Mutating a minibinder against a GntR family regulator

The target is a GntR family transcriptional regulator from Actinomycetes, possibly a single domain of the full protein.

Target sequence: MFVLIDPTTVTPVFTQIAESIATQIATGTVATGSRLPAAKELADSLGVNVHTVLRAYQELRDDGQVELRRGRGAVVLGVPTAEGVRVAVAQAAAEAKAAGIPIGTLLALIRKEYES

The binder is a helical miniprotein of 94 residues.

Starting sequence: SEERRREAREIIRSFEEAAREALAMAREAEDPEFRAYLRAEARETRRMVRSLRRMPVEEILARFEVFEPLNKEELREMIRSDFEIIRRLRELLR

A model of the two together, with the target as the first chain:
């Protein structure tokens, strides 16, 4: 696991830590059911105050991506989706692939539907 | 229990204070980029506080087991130090 900071934005460091971890959870680089480092350990590794990491872990919890556990780090829950949404997305992806619809077209269709 | 409710309120108060300090620093800041960062810091911290206020006390306490409150100057230094990470990375990308 690694943390990426985008210095071109005004996004707070704790939000960026959360976003970096969330991306790795979404891509499977950080596996569902695995444990993130204890907040103190990650803070030492990144050179930030432990409060910065605690805020990042809370954001991941608020977004449903981790379950925070007493005494250790956080347990990865995966992408925060309702089961119905997960099933629908899996079906849409399978049908798009079968029909040869490019991913960019699928994303545009989803965006249009979500925003209507 | 009352003791546990008090502990949870203290955790929430500490994050509220961090947001207040970020805004106080924004009023003092001369650098527009740092000022924008401080406002974003406060906004995101307050969003987290709103989420915490909706949580059961036992859930808050489990999440912040290693919590040690920071005084005003320590909060300011944490926020300033976080921005320095961004500033240093920006220098490296030039």

The site on the target spans an N-terminal loop (Ile5 to Pro12), the helix beginning at Val13, a helical face from Val50 to Asp62 with the residues leading into it, and a strand and loop from Leu68 to Gly71. Nothing here is measured in the lab: every structure and every effect on binding is computed. Each mutant is built on and compared with the baseline, meaning the best design so far, which at first is the starting sequence.

1. F15L changes binder Phe15, which rests against target Arg55 from helix 1. The predicted outcome for binding is a loss. Leucine still touches Arg55, but that arginine's salt bridge to binder Asp82 disappears. The aromatic ring may help position the arginine, though this is only an inference.

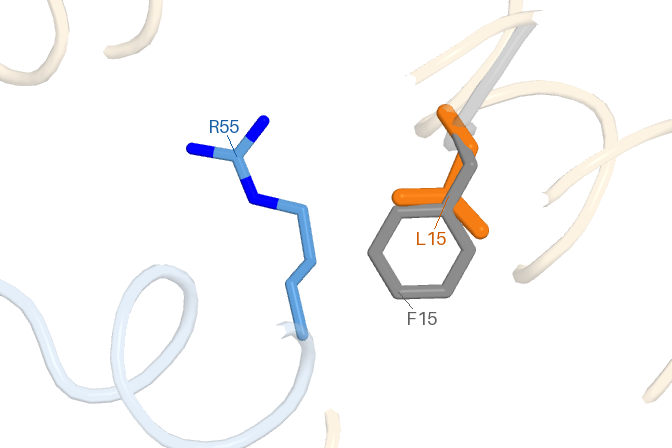
F15L beside target Arg55, with the old side chain gray, the new one orange and the target's residues blue. Here and below, any dashes link polar atoms that lie close in one sampled model; the description keeps to bonds found in a majority of the models.

2. F67Q/E68R/L93A alters binder Phe67, which packs against target His51, Glu68, which makes a backbone hydrogen bond to that histidine, and Leu93, which touches target Pro7. With these mutations, the computed verdict is impaired binding. Gln67 still meets His51, but Arg68 only grazes it and Ala93 leaves the interface. A looser hold on His51 is a plausible cause, though the three effects cannot be separated.

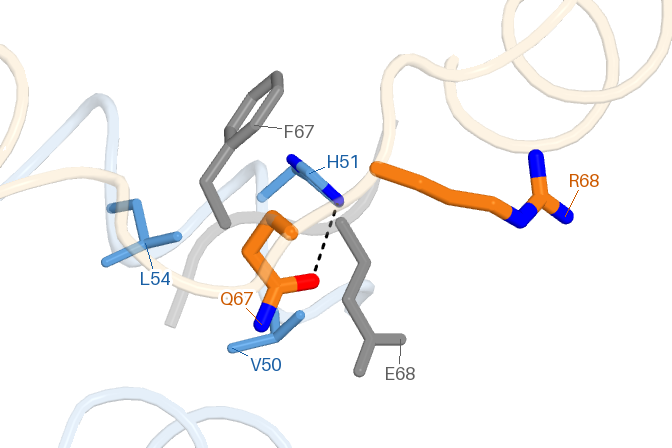
F67Q and E68R with target Val50, His51 and Leu54.

3. M78Q replaces binder Met78, which lies against target Asn49 and His51 from helix 4. Against the baseline, this mutant loses heavily on predicted affinity. It has no reliable docked position, so its contacts cannot be read. Glutamine is close to methionine in size, which suggests that its polar amide is the problem.

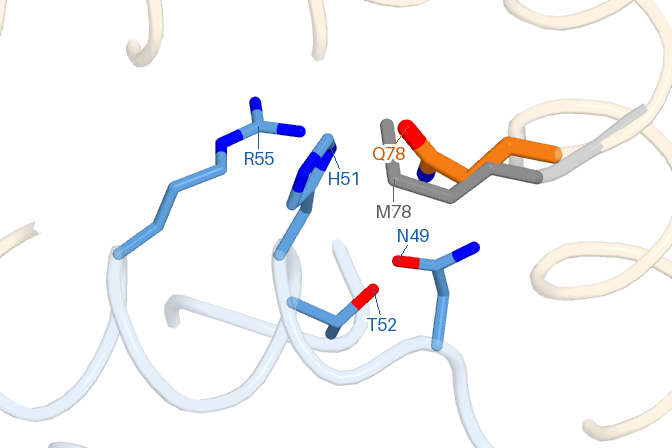
M78Q with target Asn49, His51, Thr52 and Arg55.

4. R4E/E33F/E44A changes binder Arg4, which has no lasting target contact, Glu33, which brushes target Val10, and Glu44, which packs against target Pro12 and Phe14 close to the target's Glu59. The mutant is expected to grip more tightly, and it becomes the baseline. Phe33 covers target Thr8, Thr9 and Val10, Ala44 keeps the Phe14 contact, and Glu4 stays out of the interface. Added packing and relief of charge repulsion could both contribute, but neither is tested alone.

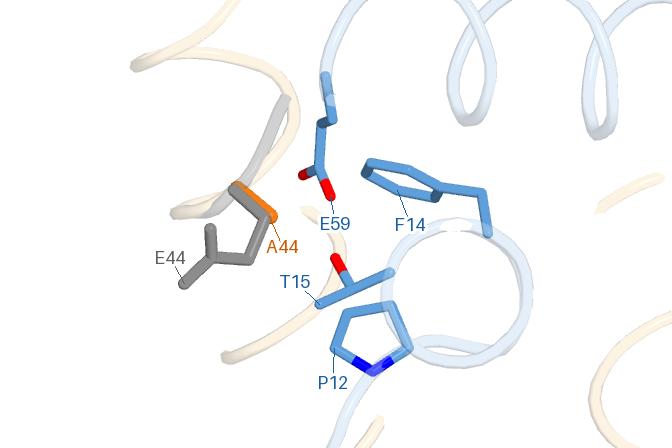
E44A with target Pro12, Phe14, Thr15 and Glu59.

5. A40M lengthens binder Ala40, which sits against target Val10 and Pro12. The substitution does little to predicted binding, so the baseline stands. Methionine touches the same residues, and its extra length apparently finds nothing more to hold.

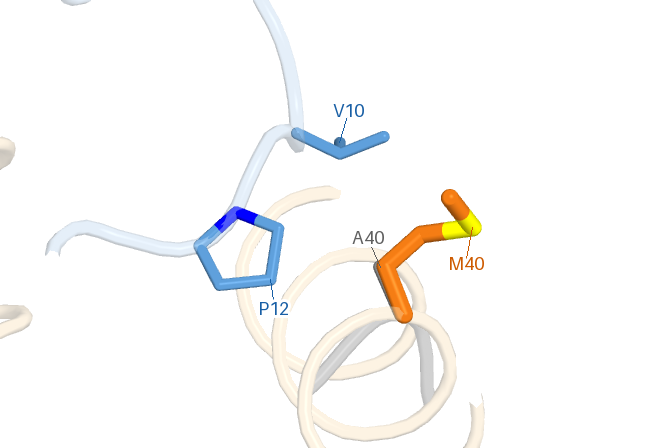
A40M with target Val10 and Pro12.

6. A40K/A62V/F64L revisits binder Ala40, along with Ala62, which touches target Arg70, and Phe64, which touches target Leu54. The prediction is no real change in binding, and the mutations are not kept. Lys40 retains the Val10 and Pro12 contacts, presumably through its aliphatic stem. Val62 spreads across target Leu68, Arg69 and Arg70 while Leu64 falls out of contact, so small effects could be cancelling.

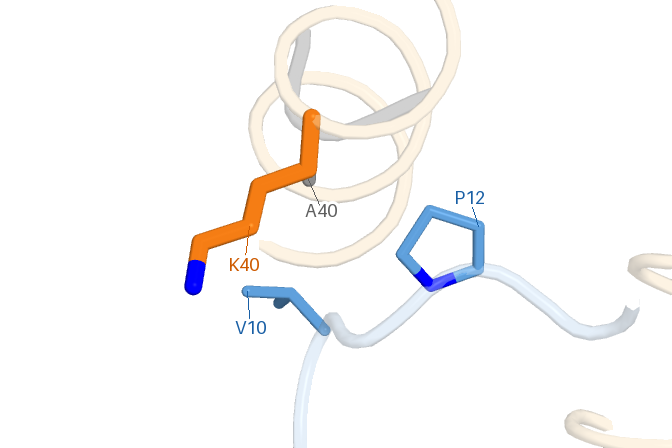
A40K with target Val10 and Pro12.

7. R47Q removes the charge from binder Arg47, which only skims target Glu59. Relative to the baseline, the computed outcome is a wash, and Arg47 stays. Glutamine makes no persistent contact, so the original charge pair is probably too marginal to matter.

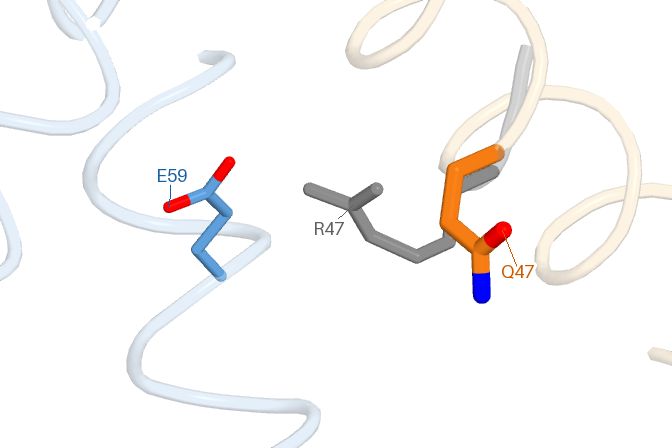
R47Q with target Glu59.

8. F15L/F64Y/L93I changes binder Phe15 on target Arg55, Phe64 on target Leu54, and Leu93, now only brushing target Pro7 and Thr8. The predicted verdict is no change, and the baseline holds. Leu15 and Ile93 keep their contacts, while Tyr64 scarcely reaches Leu54. Binder Asp82 again loses its salt bridge to Arg55, this time without a net penalty, so that bridge alone is an unconvincing explanation for the first mutant.

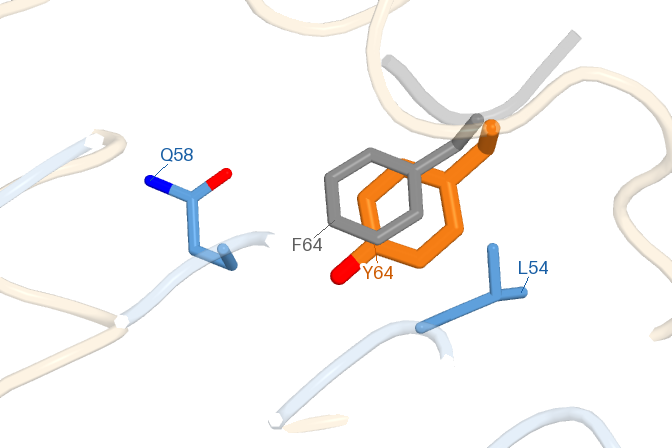
F64Y with target Leu54 and Gln58.

9. M78Q returns on the current baseline, where binder Met78 still contacts target Asn49 and His51. The mutant loses on predicted affinity, though less severely than before. Gln78 keeps Asn49 but lets go of His51, and the binder also loses its Glu41 contact with target Pro12 and its Asp82 bridge to target Arg55. Both results suggest that His51 favors a nonpolar neighbor here.

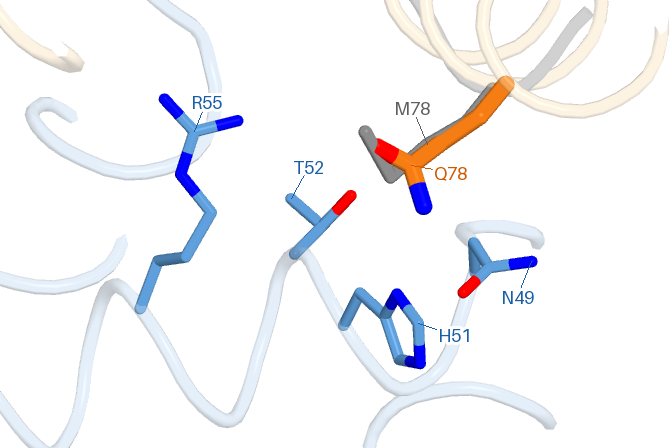
M78Q with target Asn49, His51, Thr52 and Arg55.

10. Y37L/F67T/D82N replaces binder Tyr37, which packs on target Val10 and Pro12 and hydrogen bonds to the Val13 backbone, and Phe67, which rests on target His51. It also neutralizes binder Asp82, which touches target Val13, hydrogen bonds to Thr52 and pairs with Arg55. The mutant is expected to grip far more loosely. Leu37 reaches target Val10 and Thr11 but neither Pro12 nor Val13, Thr67 touches His51 and Leu54, and Asn82 keeps its hydrogen bond without the salt bridge. Any of the three could share the blame.

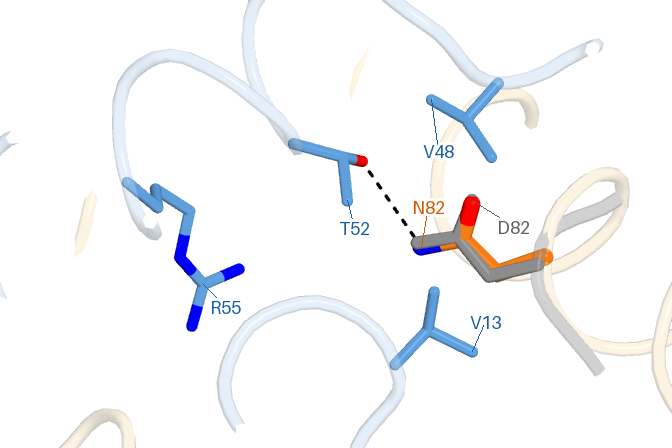
D82N with target Val13, Val48, Thr52 and Arg55.

11. E41T shortens binder Glu41, which lies against target Pro12 and Phe14 and forms a salt bridge with Arg55. This leaves predicted binding about where it was, and Glu41 is retained. Thr41 touches only Phe14, and Arg55 loses its bridge to binder Asp82 as well. New packing of binder Thr45 on Arg55 and Phe64 on target Gln58 may compensate, but these salt bridges seem less important than they look.

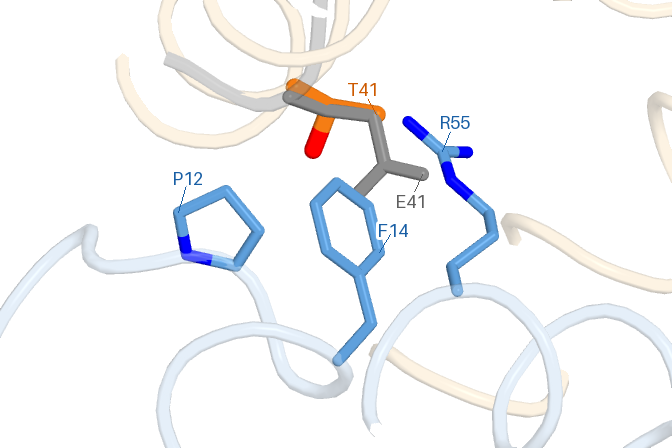
E41T with target Pro12, Phe14 and Arg55.

12. E59A/E68K/L70A changes binder Glu59, which pairs with target Arg61, and binder Glu68 and Leu70, which meet target His51 through a backbone hydrogen bond and packing, respectively. The prediction is a worse binder. None of the new residues holds a target contact, and binder Glu65 loses its hydrogen bond to the target's Gly71 backbone. The binder's loop seems to loosen around His51, although no single mutation can be held responsible.

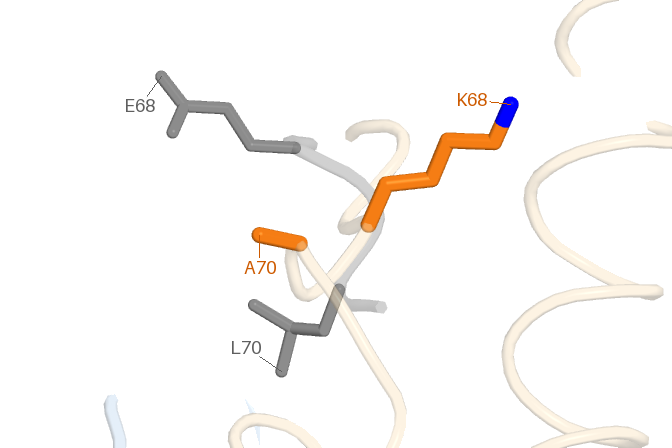
L70A and E68K, with the old binder laid onto the new pose and no target residue near enough to draw.

13. F64Y, now alone, adds a hydroxyl to binder Phe64, which packs against target Leu54. The computed outcome is a wash, leaving the baseline in place. Tyrosine keeps Leu54 and hydrogen bonds to target Gln58. That bond may merely replace one with water, which would yield little net gain.

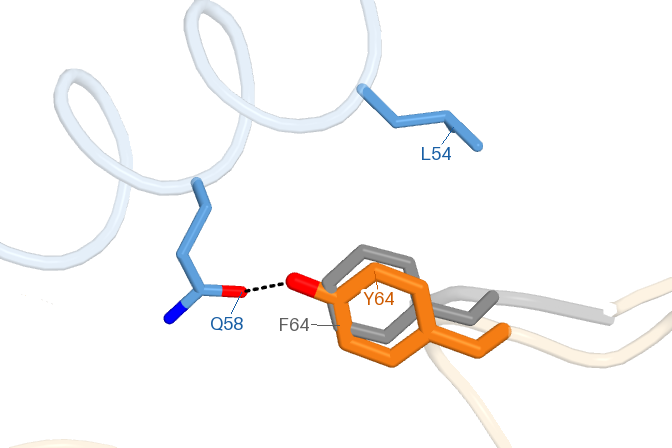
F64Y with target Leu54 and Gln58.

14. R63T shortens binder Arg63, which hydrogen bonds to target Gln58 and touches target Leu68. The predicted verdict is an improvement, and this mutant becomes the baseline. Threonine keeps both interactions and also packs against Gln58, while binder Met55 gains contact with Gln58 and Ala62 with target Arg69. The compact side chain probably lets the surfaces settle together. It also removes a positive charge that lay near target Arg61 in the starting design.

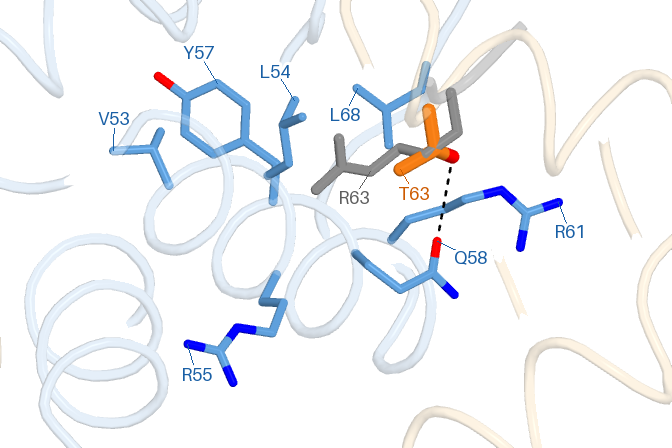
R63T with target residues including Leu54, Gln58, Arg61 and Leu68.

15. E65A trims binder Glu65, which lies along target Arg70 and hydrogen bonds to the Gly71 backbone. The mutant ties with the baseline on predicted affinity and is set aside. Alanine only grazes Arg70, while binder Phe67 picks up target Val50 and Leu54. A small adjustment of the loop may make up for the lost bond.

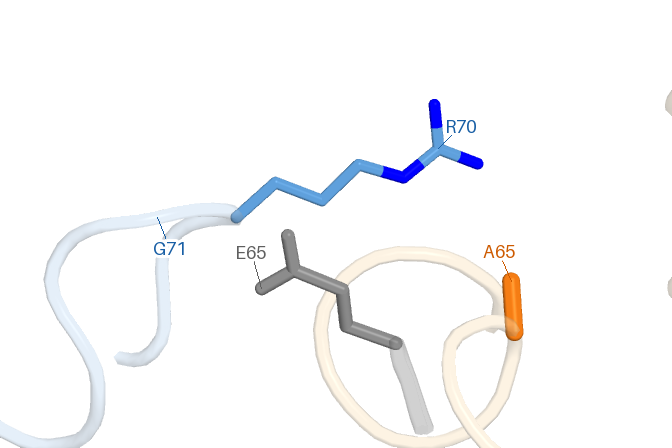
E65A with target Arg70 and Gly71.

16. A62P/V66I/L93T changes binder Ala62 on target Arg69, Val66 on target Leu54, and Leu93 at the fringe of target Pro7 and Thr8. The mutant is expected to grip about as tightly as the baseline, which stays. Pro62 touches target Arg69 and Arg70, Ile66 only brushes target Ala39 and Val50, and Thr93 disengages. Binder Glu59 trades its salt bridge to target Arg61 for a backbone hydrogen bond. These edge contacts appear interchangeable.

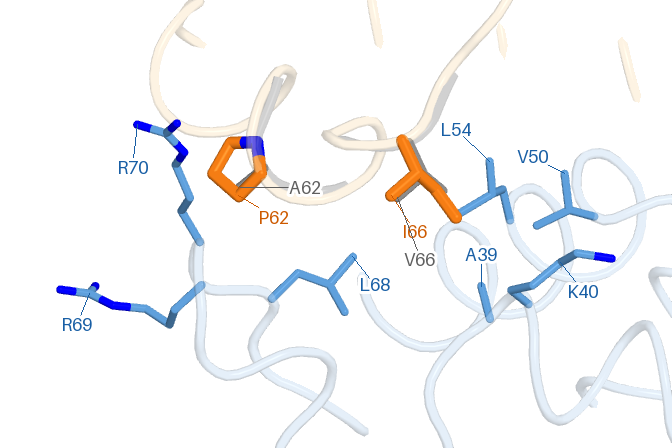
A62P and V66I with target residues including Ala39, Val50, Leu54, Arg69 and Arg70.

17. A62M enlarges binder Ala62, which rests against target Arg69. It makes little difference to predicted binding and is not carried forward. Methionine gives up Arg69 and just skims target Leu68. Taken with valine and proline, this suggests a permissive position.

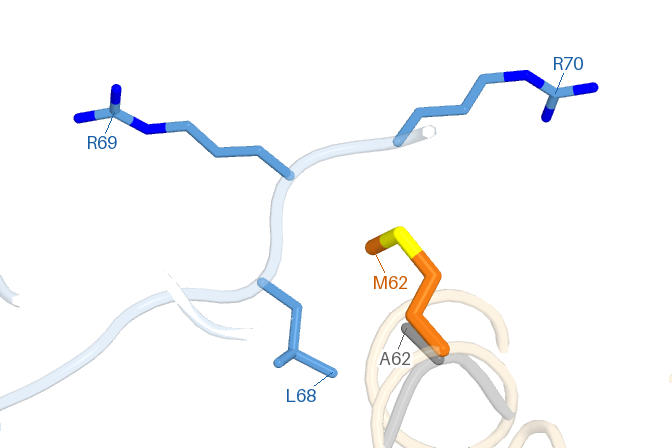
A62M with target Leu68, Arg69 and Arg70.

18. M55R puts a charge in place of binder Met55, which packs against target Gln58 and Arg61. The prediction is no change in binding, so methionine stays. The new arginine forms a salt bridge with target Asp62 but also sits close to target Arg61. The attraction is probably offset by repulsion and lost packing.

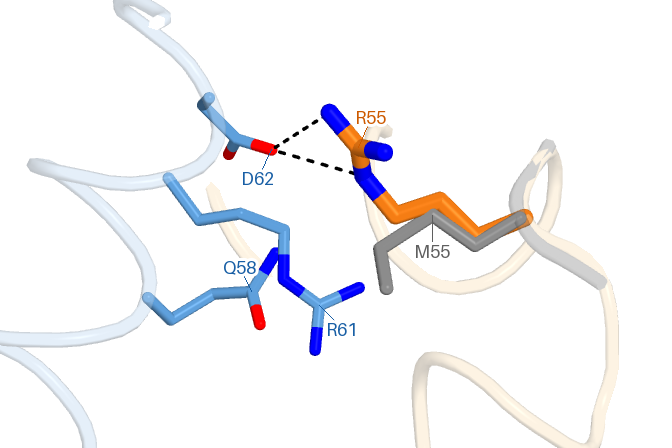
M55R with target Gln58, Arg61 and Asp62.

19. Y37K replaces binder Tyr37, which covers target Val10, Thr11 and Pro12 and hydrogen bonds to the Val13 backbone. The predicted outcome is a large loss. Lysine touches Val10 and bonds to the backbone of target Thr9 and Thr11, but abandons Pro12 and Val13. Binder Ala36 and Ala40 also lose Val10, and Glu41 loses Pro12. Leucine gave up the same Pro12 and Val13 contacts, so tyrosine's combination of ring and hydroxyl probably anchors this loop.

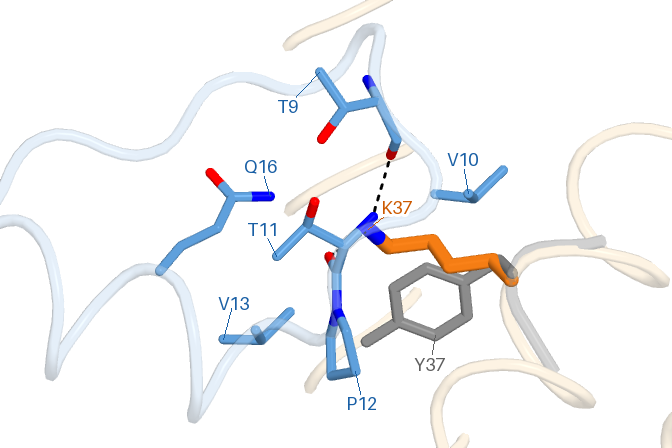
Y37K with target Thr9, Val10, Thr11, Pro12, Val13 and Gln16.

The best design overall is R4E/E33F/E44A/R63T, which has a confidently modelled interface and is predicted to bind far better than the starting design.

Final sequence: SEEERREAREIIRSFEEAAREALAMAREAEDPFFRAYLRAEARATRRMVRSLRRMPVEEILATFEVFEPLNKEELREMIRSDFEIIRRLRELLR

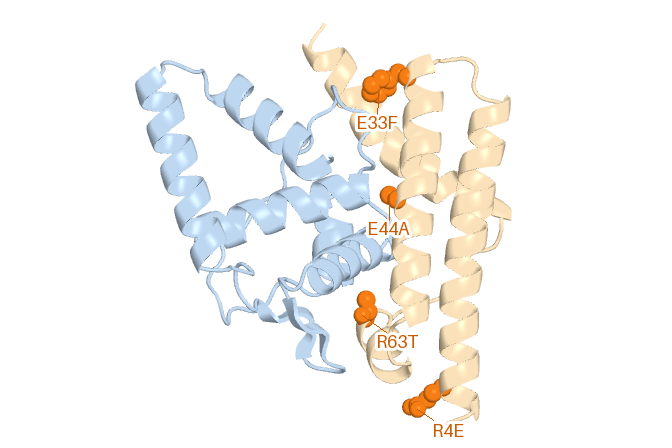
The whole final complex, with the target pale blue, the binder pale orange and side chains that differ from the start as orange spheres.

Against this target, the predictions most clearly favor tyrosine at binder position 37, over the target's N-terminal loop, and nonpolar methionine at 78, beside target His51. They also favor a small polar threonine at 63, against target Gln58. Phenylalanine at 33 and alanine at 44 belong to a favorable combination, though their separate worth is unknown. Binder Phe67, Glu68 and Leu70 around target His51 are best preserved, on evidence from combined mutations only, and Phe15 is the safer choice beside target Arg55. Binder Ile85, Ile86, Leu89 and Arg90 line target Ile5, Pro7 and Val13 but remain untested.

Binder positions 40, 47, 55, 62, 64, 65 and 93 appear tolerant, and an extra hydrogen bond or salt bridge at the edge brings no predicted gain by itself. The predictions argue against lysine at binder position 37, glutamine at 78 and loosening the loop around target His51. They probably also disfavor placing like charges near the target's Glu59 or Arg61.